Tuning an antibody Fv against SUMO3

A glutamate in a loop of small ubiquitin-related modifier 3 (SUMO3) lies at the center of this site, within reach of every heavy-chain binding loop of the starting antibody Fv. Every structure and every shift in binding described here is computed, not measured.

The target sequence: MSEEKPREGVKTENDHINLKVAGQDGSVVQFKIKRHTPLSKLMKAYCERQGLSIRQIRFRFDGQPINETDTPAQLEMEDEDTIDVFQQQTGGSC

The starting Fv: VH: QVQLVQSGAEVKKPGASVKVSCKASGYTFTDYVMHWVRQAPGQGLEWMGYILPKYGAAKYNEKFRGKATMTSDTSASTAYMELSSLRSDDTAVYYCARSELGERYFDYWGQGTTVTVSS VL: DIVMTQSPSTLSASVGDRVTITCKASQDIDSHLAWYQQKPGKAPKLLISDASTLQSGVPSRFSGSGSGTEFTLTISSLQPDDFATYFCQQYYRRPRTFGQGTKLEIK

Folding the sequences together gives this model.
């Protein structure tokens, strides 16, 4: 029998949601994030993972730009919601 | 003290439109979510969708997509819901209801607006 | 859509009785459940959030319990003011859905 750690019914893990980040090329990357964590953290992680410049892309949810301090809770995001990524033509935030 | 005051009752013919208002007071309008819920005569409650006034962004129960349009005027602390192409089965009481961001239950409700659609 | 089913649909009881209303969810909603009271001609009033958290100004005779798929609202000693229809509501995911209601009538 493998050693099992005690069952961890910690409520803080229930504060996480899975968000999809969809590129215009049809690509989808999933991130797990706490509902109260600024989405700037997700946007930076996406840029790093994809090898993209933060200045060349922008992020939107329900057609609205995502501000640096916005959280999933503030935007009423729920598990499996999608964030859309677009090429920035004049400059962007990531 | 938080108050949500809705516009008065409306009687409409099929095919018309109606716009219901919900004026908020006693709190910072852009810090909360405004939902719309309907109650047909002798029926339970149905969630229709919400607007985020800070962003002007609405999200709809799919059942009401194309029927309802939710907007807000932040300078007037007022939310609106427009119902288009009214039918007799749109006859109901329509409530606005507030929730805190991320909480998704409704802590304050408007008094309701009765919309009657009759030929 | 998550279906919320209340029982009973109508409940007759006397002042002083202990009454219990049940709400079942069609899937696990954790504790993301609210209870509302609605009197005739009035808007619903929030009683309980998070299945068991009593809202400010709500009498302590009201209590809620449950998690997952089964939830209860209990009134420990029924008062004349409690004559109303009661609704449960899940807020685990969109669309938000309500139970069909339980009408509490005084004998």
């Amino acid at each position: 029998m493998s050693e099992e750690k005690p069952r961890e019914g910690v409520k803080t893990e229930n504060d996480h949601i899975n968000l999809k980040v969809a590129g215009q090329d049809g690509s989808v990357v999933q991130f797990k994030i706490k509902r109260h964590t600024p989405l700037s953290k997700l946007m930076k992680a996406y840029c790093e993972r994809q090898g993209l410049s933060i200045r060349q892309i922008r992020f939107r949810f329900d057609g609205q730009p995502i501000n640096e301090t916005d959280t999933p809770a503030q935007l009423e995001m729920e598990d499996e919601d999608t964030i859309d990524v677009f090429q920035q033509q004049t400059g962007g935030s990531c | 003290q938080v108050q949500l005051v809705q516009s008065g009752a409306e009687v409409k013919k099929p095919g018309a439109s109606v716009k219901v208002s919900c004026k908020a007071s006693g709190y910072t309008f852009t810090d909360y979510v405004m939902h719309w819920v309907r109650q047909a005569p002798g029926q339970g409650l149905e969630w229709m969708g919400y607007i985020l006034p800070k962003y002007g962004a609405a999200k709809y129960n799919e059942k009401f997509r194309g029927k309802a349009t939710m907007t807000s005027d932040t300078s007037a602390s007022t939310a609106y819901m427009e119902l288009s192409s009214l039918r007799s089965d749109d006859t109901a009481v329509y409530y606005c209801a507030r929730s805190e961001l991320g909480e998704r239950y409704f802590d304050y409700w408007g008094q309701g607006t009765t919309v009657t659609v009759s030929s | 859509d998550i279906v919320m089913t209340q029982s009973p649909s109508t409940l007759s009881a006397s002042v002083g009785d202990r009454v219990t209303i049940t709400c079942k969810a069609s899937q696990d909603i954790d504790s993301h459940l609210a209870w509302y009271q609605q009197k005739p001609g009035k808007a619903p009033k929030l009683l309980i959030s998070d299945a068991s958290t009593l809202q400010s100004g709500v009498p302590s005779r009201f209590s809620g319990s449950g998690s997952g798929t089964e939830f209860t609202l209990t009134i420990s000693s029924l008062q004349p003011d409690d004559f109303a229809t009661y609704f449960c509501q899940q807020y685990y995911r969109r669309p938000r859905t309500f139970g069909q209601g339980t009408k509490l009538e005084i004998k």

Numbering runs sequentially along each chain, not by an antibody scheme. The central glutamate is target Glu76, and its acidic neighbors include Asp62, Asp70, Glu78 and Asp81. Each design is built on, and compared with, the current lead, which at first is the starting Fv.

Design 1. Heavy-chain L52M changes a CDR-H2 leucine that rests against target Leu75 and Glu76. Swap in methionine and the Fv ends up a weaker predicted binder, so leucine stays. The variant cannot be placed reliably on the target, which leaves its contacts unknown. Branched leucine may fill this space better than flexible methionine.

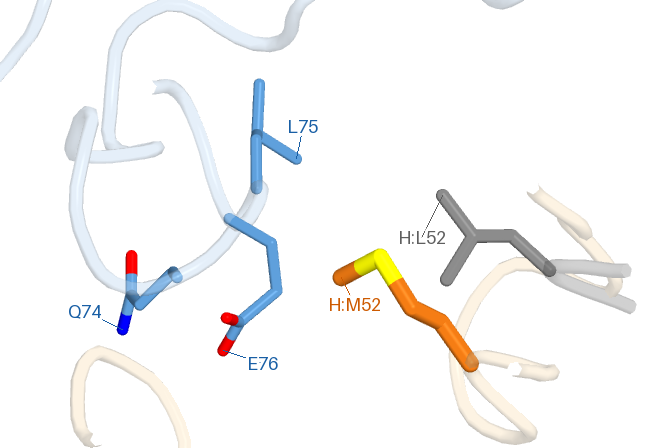
Heavy-chain L52M, with the old side chain in gray, the new one in orange, and target Gln74, Leu75 and Glu76 in blue. Dashes in these pictures mark polar contacts in a single prediction; the text counts only contacts that most of the models share.

Design 2. Heavy-chain Y50N replaces a CDR-H2 tyrosine that lies against target Glu76. The predicted outcome, relative to the current lead, is a loss, and the change is dropped. No dependable bound structure emerges, but asparagine is probably too small to supply the broad surface of the aromatic ring.

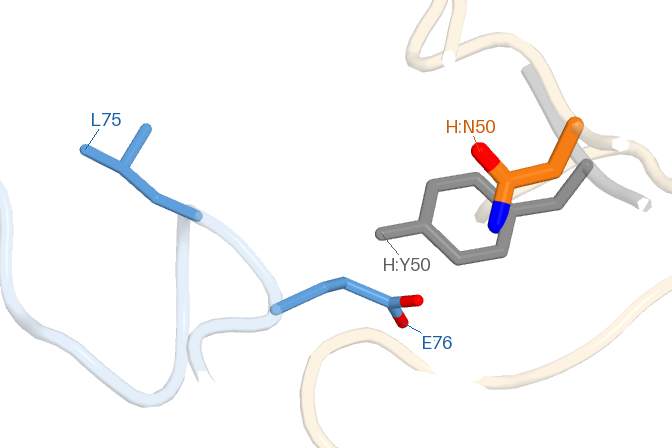
Heavy-chain Y50N beside target Leu75 and Glu76.

Design 3. Heavy-chain R104E reverses a charge in CDR-H3. The arginine forms salt bridges with target Glu76 and Glu78 and a hydrogen bond to the Met77 backbone, while sitting near the similarly charged target Arg35. The change is computed to be unfavorable for binding and is not kept. Its geometry is uncertain, though repulsion from the target's glutamates plausibly outweighs any attraction to Arg35.

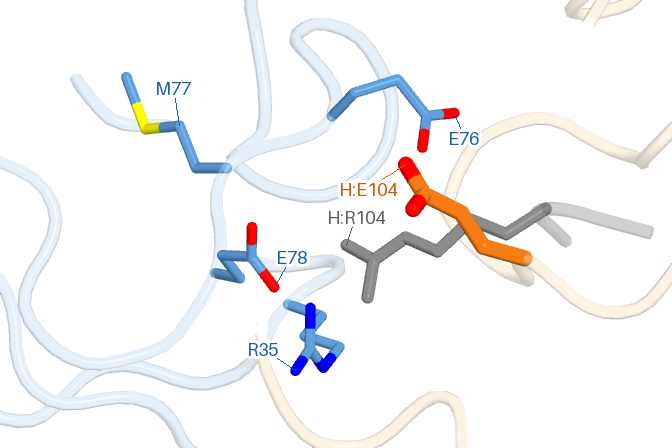
Heavy-chain R104E with target Arg35, Glu76, Met77 and Glu78.

Design 4. Heavy-chain L101V shortens a CDR-H3 residue that leans on Gln74, in a short helix of the target. The mutant is expected to bind far more avidly than the current lead, and takes its place. Valine leans on the same glutamine, so the contacts alone do not explain the gain. Its compact side chain, branched close to the backbone, may fit the helix better or steady the loop.

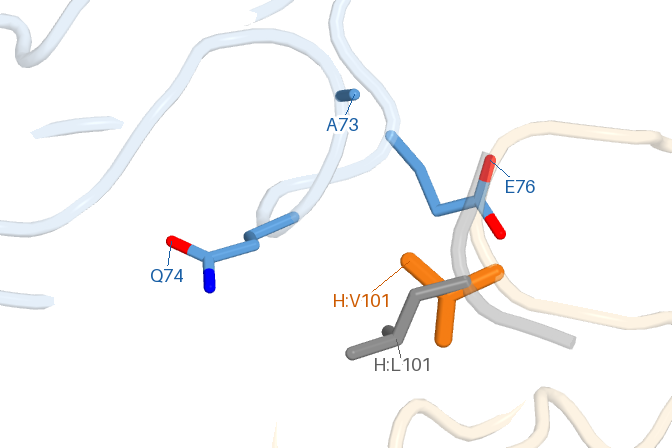
Heavy-chain L101V against target Ala73, Gln74 and Glu76.

Design 5. Heavy-chain K54N comes with light-chain R96K. The CDR-H2 lysine only grazes target Gln74, while the CDR-L3 arginine forms a salt bridge with target Glu78. For this variant the predicted strength of binding shrinks, and neither change is kept. Heavy-chain Asn54 makes no lasting contact. Light-chain Lys96 preserves the bridge, but heavy-chain Arg104 loses its own to Glu78. A disturbed charge network may be responsible, although the two changes cannot be judged separately.

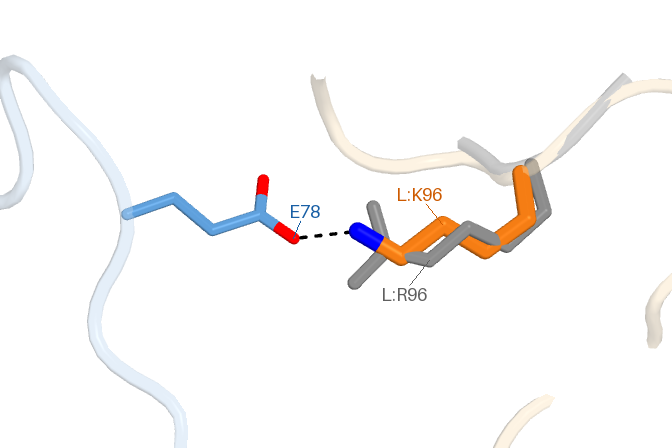
Light-chain R96K next to target Glu78.

Design 6. Heavy-chain E100L replaces a CDR-H3 glutamate that brushes target Glu76. Swap in leucine and the Fv ends up a stronger predicted binder, becoming the current lead with heavy-chain Leu100 and Val101 together. Leucine's contact with Glu76 is just as marginal. The benefit may come from removing a negative charge near an acidic surface, since electrostatic repulsion does not need close contact.

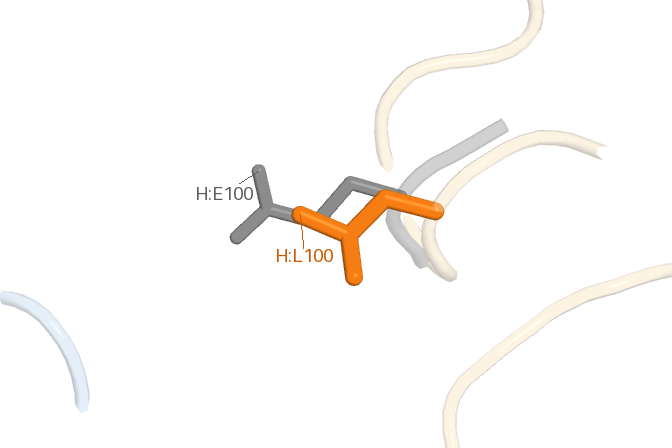
Heavy-chain E100L, with no target residue near enough to be drawn.

Design 7. Heavy-chain K59E and light-chain R96N alter residues that form salt bridges with target Asp62 and Glu78, respectively. Against the current lead, the computed outcome is a large loss, and both are discarded. Heavy-chain Glu59 puts a negative charge beside Asp62, and light-chain Asn96 has no stable partner. The Fv shifts, and new salt bridges join heavy-chain Arg104 to target Glu76 and light-chain Arg93 to target Glu78. These apparently cannot make up for the original charge pairs.

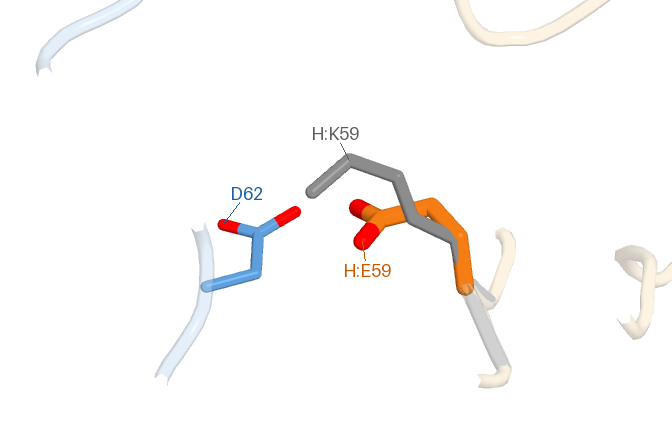
Heavy-chain K59E near target Asp62, with the old binder laid onto the new pose.

Design 8. Heavy-chain V101L restores leucine where valine rests on target Gln74. The reversal is predicted to be highly unfavorable for binding, so valine remains. Leucine now only skims target Ala73, Gln74 and Glu76. This agrees with design 4 and suggests that the longer side chain seats poorly here: more bulk need not mean better packing.

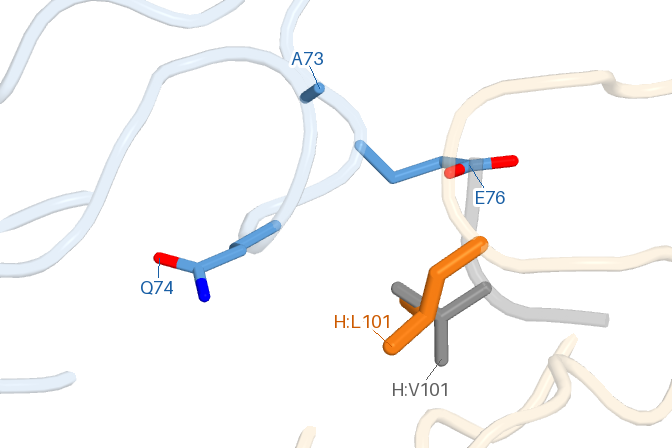
Heavy-chain V101L beside target Ala73, Gln74 and Glu76.

Design 9. Heavy-chain V33K puts lysine in place of a CDR-H1 valine that sits against target Glu76. The mutant is expected to bind far less avidly than the current lead and is set aside. There is no trustworthy bound arrangement to inspect. One possibility is that a long, charged side chain cannot fit where valine does, even with an opposite charge nearby.

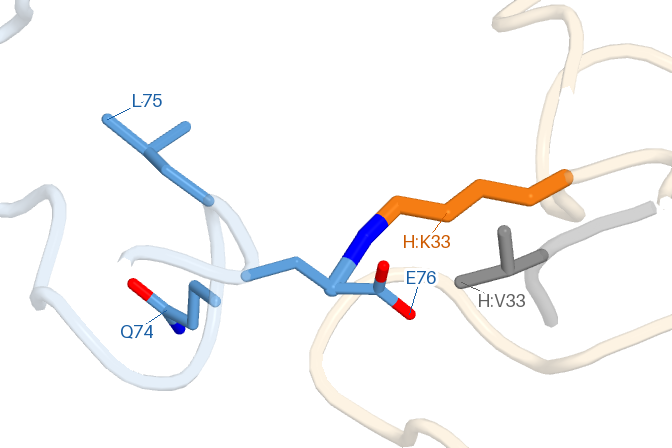
Heavy-chain V33K with target Gln74, Leu75 and Glu76.

Design 10. Heavy-chain V101L is paired with light-chain Y92K. The valine contacts target Gln74, and the CDR-L3 tyrosine just reaches target Glu78. Modelled binding strength shrinks sharply, and the current lead stands. Heavy-chain Leu101 again skims its target neighbors and light-chain Lys92 hardly meets Glu78, although heavy-chain Gly102 gains a backbone-to-backbone hydrogen bond with target Ala73. Given design 8, leucine alone could account for the loss.

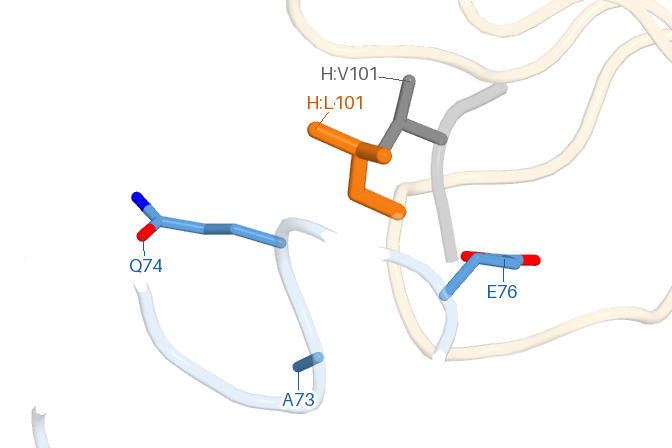
Heavy-chain V101L near target Ala73, Gln74 and Glu76.

Design 11. Light-chain P95L changes a CDR-L3 proline that has no consistent contact with the target. Swap in leucine and the Fv ends up a much weaker predicted binder, so proline is retained. The variant's placement is unresolved. Because proline restricts the backbone, it may hold its neighbors, light-chain Arg94 and Arg96, in position to meet target Glu78.

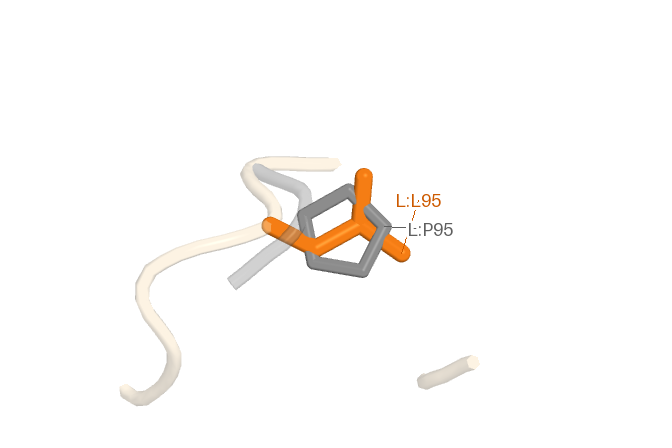
Light-chain P95L laid onto the earlier design's pose, with no target residue close enough to be drawn.

Design 12. Heavy-chain Y55R comes with light-chain Y92H. The heavy-chain tyrosine, in CDR-H2, hydrogen-bonds to target Asp70 and lies against it and Leu75; the light-chain tyrosine grazes target Glu78. The predicted outcome is a gain over the current lead, and both changes go forward. Heavy-chain Arg55 hydrogen-bonds to the backbone of target Phe61, Gln64 and Pro65 while resting on Gln64 and Leu75. Light-chain His92 remains peripheral. Arginine suits exposed backbone carbonyls and is the likelier contributor, but this design does not isolate it.

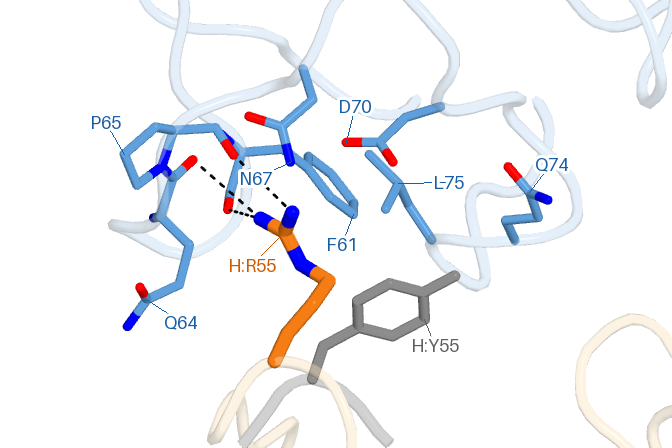
Heavy-chain Y55R among target Phe61, Gln64, Pro65, Asn67, Asp70, Gln74 and Leu75.

Design 13. Heavy-chain V101P exchanges the valine on target Gln74 for proline. The change is computed to be unfavorable for binding and is dropped. Proline still meets Gln74, but heavy-chain Arg104 no longer presses against target Glu78. Small size seems insufficient here, perhaps because the proline ring alters the path of CDR-H3.

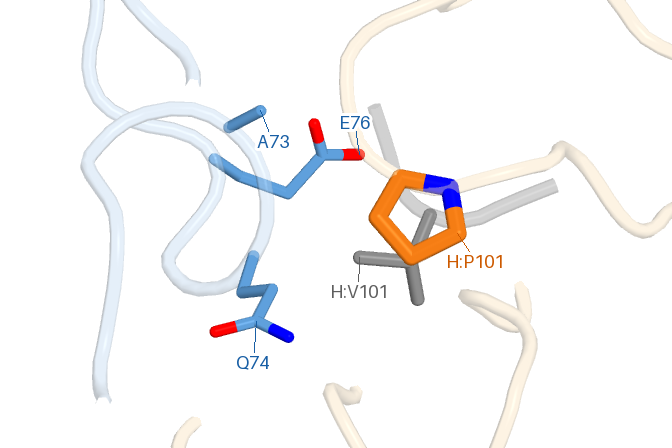
Heavy-chain V101P against target Ala73, Gln74 and Glu76.

Design 14. Heavy-chain V101R and light-chain R96M replace the valine touching target Gln74 and an arginine bridged to target Glu78. This mutant is expected to bind far less avidly than the current lead, which stays. Heavy-chain Arg101 keeps the Gln74 contact and hydrogen-bonds to its backbone, while heavy-chain Arg104 leaves target Arg35 and bonds to the Glu76 backbone. Light-chain Met96 finds no steady partner. The lost salt bridge, the extra bulk in CDR-H3, or both may outweigh the new bonds.

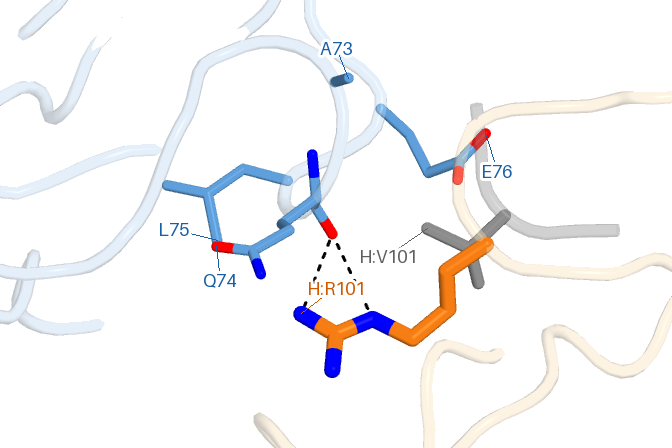
Heavy-chain V101R with target Ala73, Gln74, Leu75 and Glu76.

Design 15. Heavy-chain V101L and E103D both fall in CDR-H3, where the valine contacts target Gln74 and the glutamate has no regular target partner. For this variant the predicted strength of binding falls steeply, and neither change is adopted. The Fv repositions, with heavy-chain Leu101 on Gln74 and heavy-chain Asp103 forming a salt bridge to target Arg7. The new bridge apparently does not offset the cost of leucine.

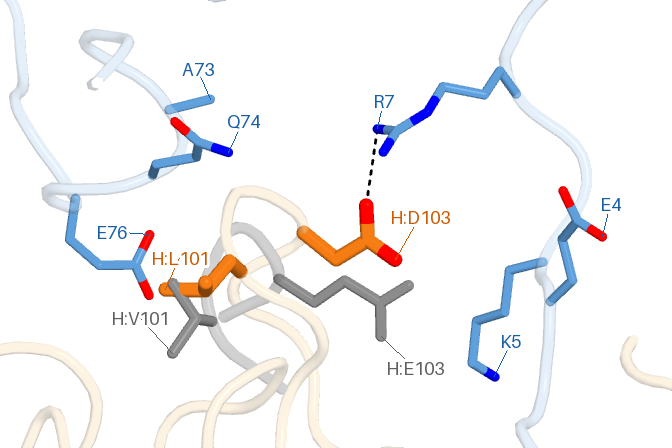
Heavy-chain V101L and E103D with target Glu4, Lys5, Arg7, Ala73, Gln74 and Glu76.

Design 16. Heavy-chain R55Y and V101L restore two starting residues, replacing the arginine bonded to the backbone of target Phe61, Gln64 and Pro65 and the valine on target Gln74. Swap both in and the Fv ends up a far weaker predicted binder, leaving the current lead unchanged. Heavy-chain Tyr55 regains its hydrogen bond to target Asp70, and heavy-chain Leu101 makes only glancing contacts. As the Fv shifts, heavy-chain Arg104 loses its packing and salt bridge with target Glu78. Leucine probably explains much of the loss, so tyrosine's share is unclear.

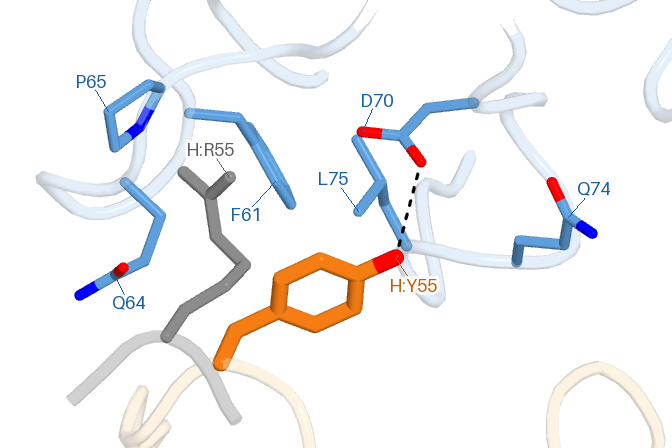
Heavy-chain R55Y among target Phe61, Gln64, Pro65, Asp70, Gln74 and Leu75.

Design 17. Heavy-chain R55W replaces that same backbone-bonded arginine, which also touches target Gln64 and Leu75. Compared with the current lead, the modelled outcome is a loss, and arginine stays. Tryptophan spreads over target Phe61, Gln64, Pro65, Ile66 and Leu75 without making the hydrogen bonds. The Fv also moves, and heavy-chain Arg104 loses its packing against target Glu78. This patch seems to reward hydrogen bonding to its backbone more than broad coverage.

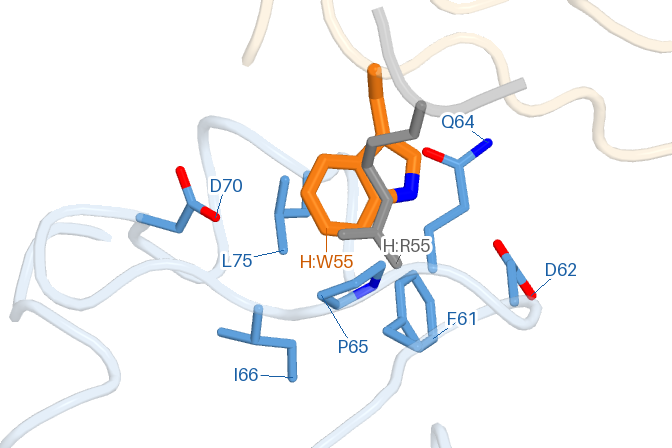
Heavy-chain R55W with target Phe61, Asp62, Gln64, Pro65, Ile66, Asp70 and Leu75.

Design 18. Heavy-chain V101L is combined with light-chain R94Y. The valine rests on target Gln74; the CDR-L3 arginine forms salt bridges with target Glu78 and Asp81 and hydrogen-bonds to the Glu76 backbone. The pair is predicted to be strongly unfavorable for binding and is rejected. In a shifted complex, light-chain Tyr94 hydrogen-bonds to Glu76 and keeps a bond from its own backbone to Glu78, but the salt bridges are gone. Heavy-chain Val33 and Arg104 also lose packing. The missing charge may hurt, though the accompanying leucine obscures its effect.

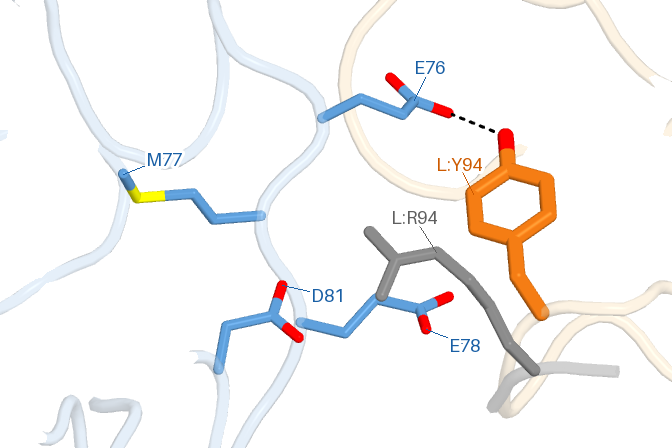
Light-chain R94Y beside target Glu76, Met77, Glu78 and Asp81.

The best of the series is design 12, which carries heavy-chain Y55R, E100L and L101V with light-chain Y92H. It is predicted to bind far better than the starting Fv, and its interface is modelled with moderate confidence.

Its sequence: VH: QVQLVQSGAEVKKPGASVKVSCKASGYTFTDYVMHWVRQAPGQGLEWMGYILPKRGAAKYNEKFRGKATMTSDTSASTAYMELSSLRSDDTAVYYCARSLVGERYFDYWGQGTTVTVSS VL: DIVMTQSPSTLSASVGDRVTITCKASQDIDSHLAWYQQKPGKAPKLLISDASTLQSGVPSRFSGSGSGTEFTLTISSLQPDDFATYFCQQYHRRPRTFGQGTKLEIK

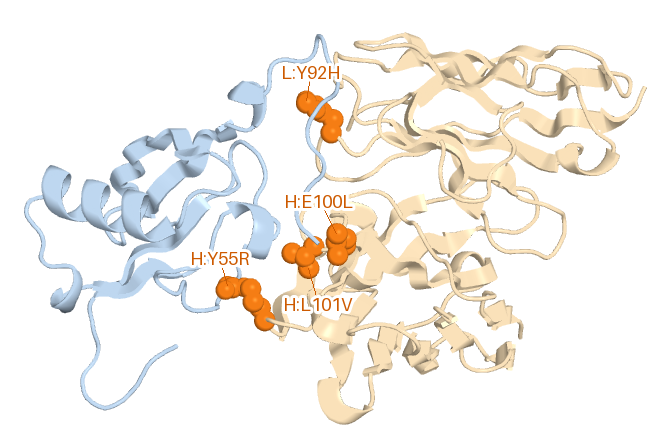
The whole final complex, with the target in pale blue, the binder in pale orange, and side chains that differ from the start as orange spheres.

Against this face of SUMO3, the predictions favor well-placed positive charge. Heavy-chain Arg104 and light-chain Arg94 and Arg96 converge on target Glu78, light-chain Arg94 also reaches target Asp81, and heavy-chain Lys59 pairs with target Asp62. At heavy-chain position 55, arginine bonded to the target backbone is preferred over tryptophan and probably over tyrosine.

Around target Gln74, Leu75 and Glu76, the predictions favor uncharged side chains of suitable shape: heavy-chain Val33, Tyr50, Leu52 and especially the compact Val101. Nearby, heavy-chain Gly102 bonds through its backbone to target Arg35 and Glu76, and leucine is preferred to glutamate at heavy-chain position 100. Light-chain Pro95 is worth keeping, probably for loop shape.

The predictions argue against acidic residues facing the acidic patch, against giving up the existing salt bridges, against lysine at heavy-chain position 33, and against longer side chains or proline at heavy-chain position 101. An extra hydrogen bond or salt bridge elsewhere should not be expected to rescue a poor fit at these positions.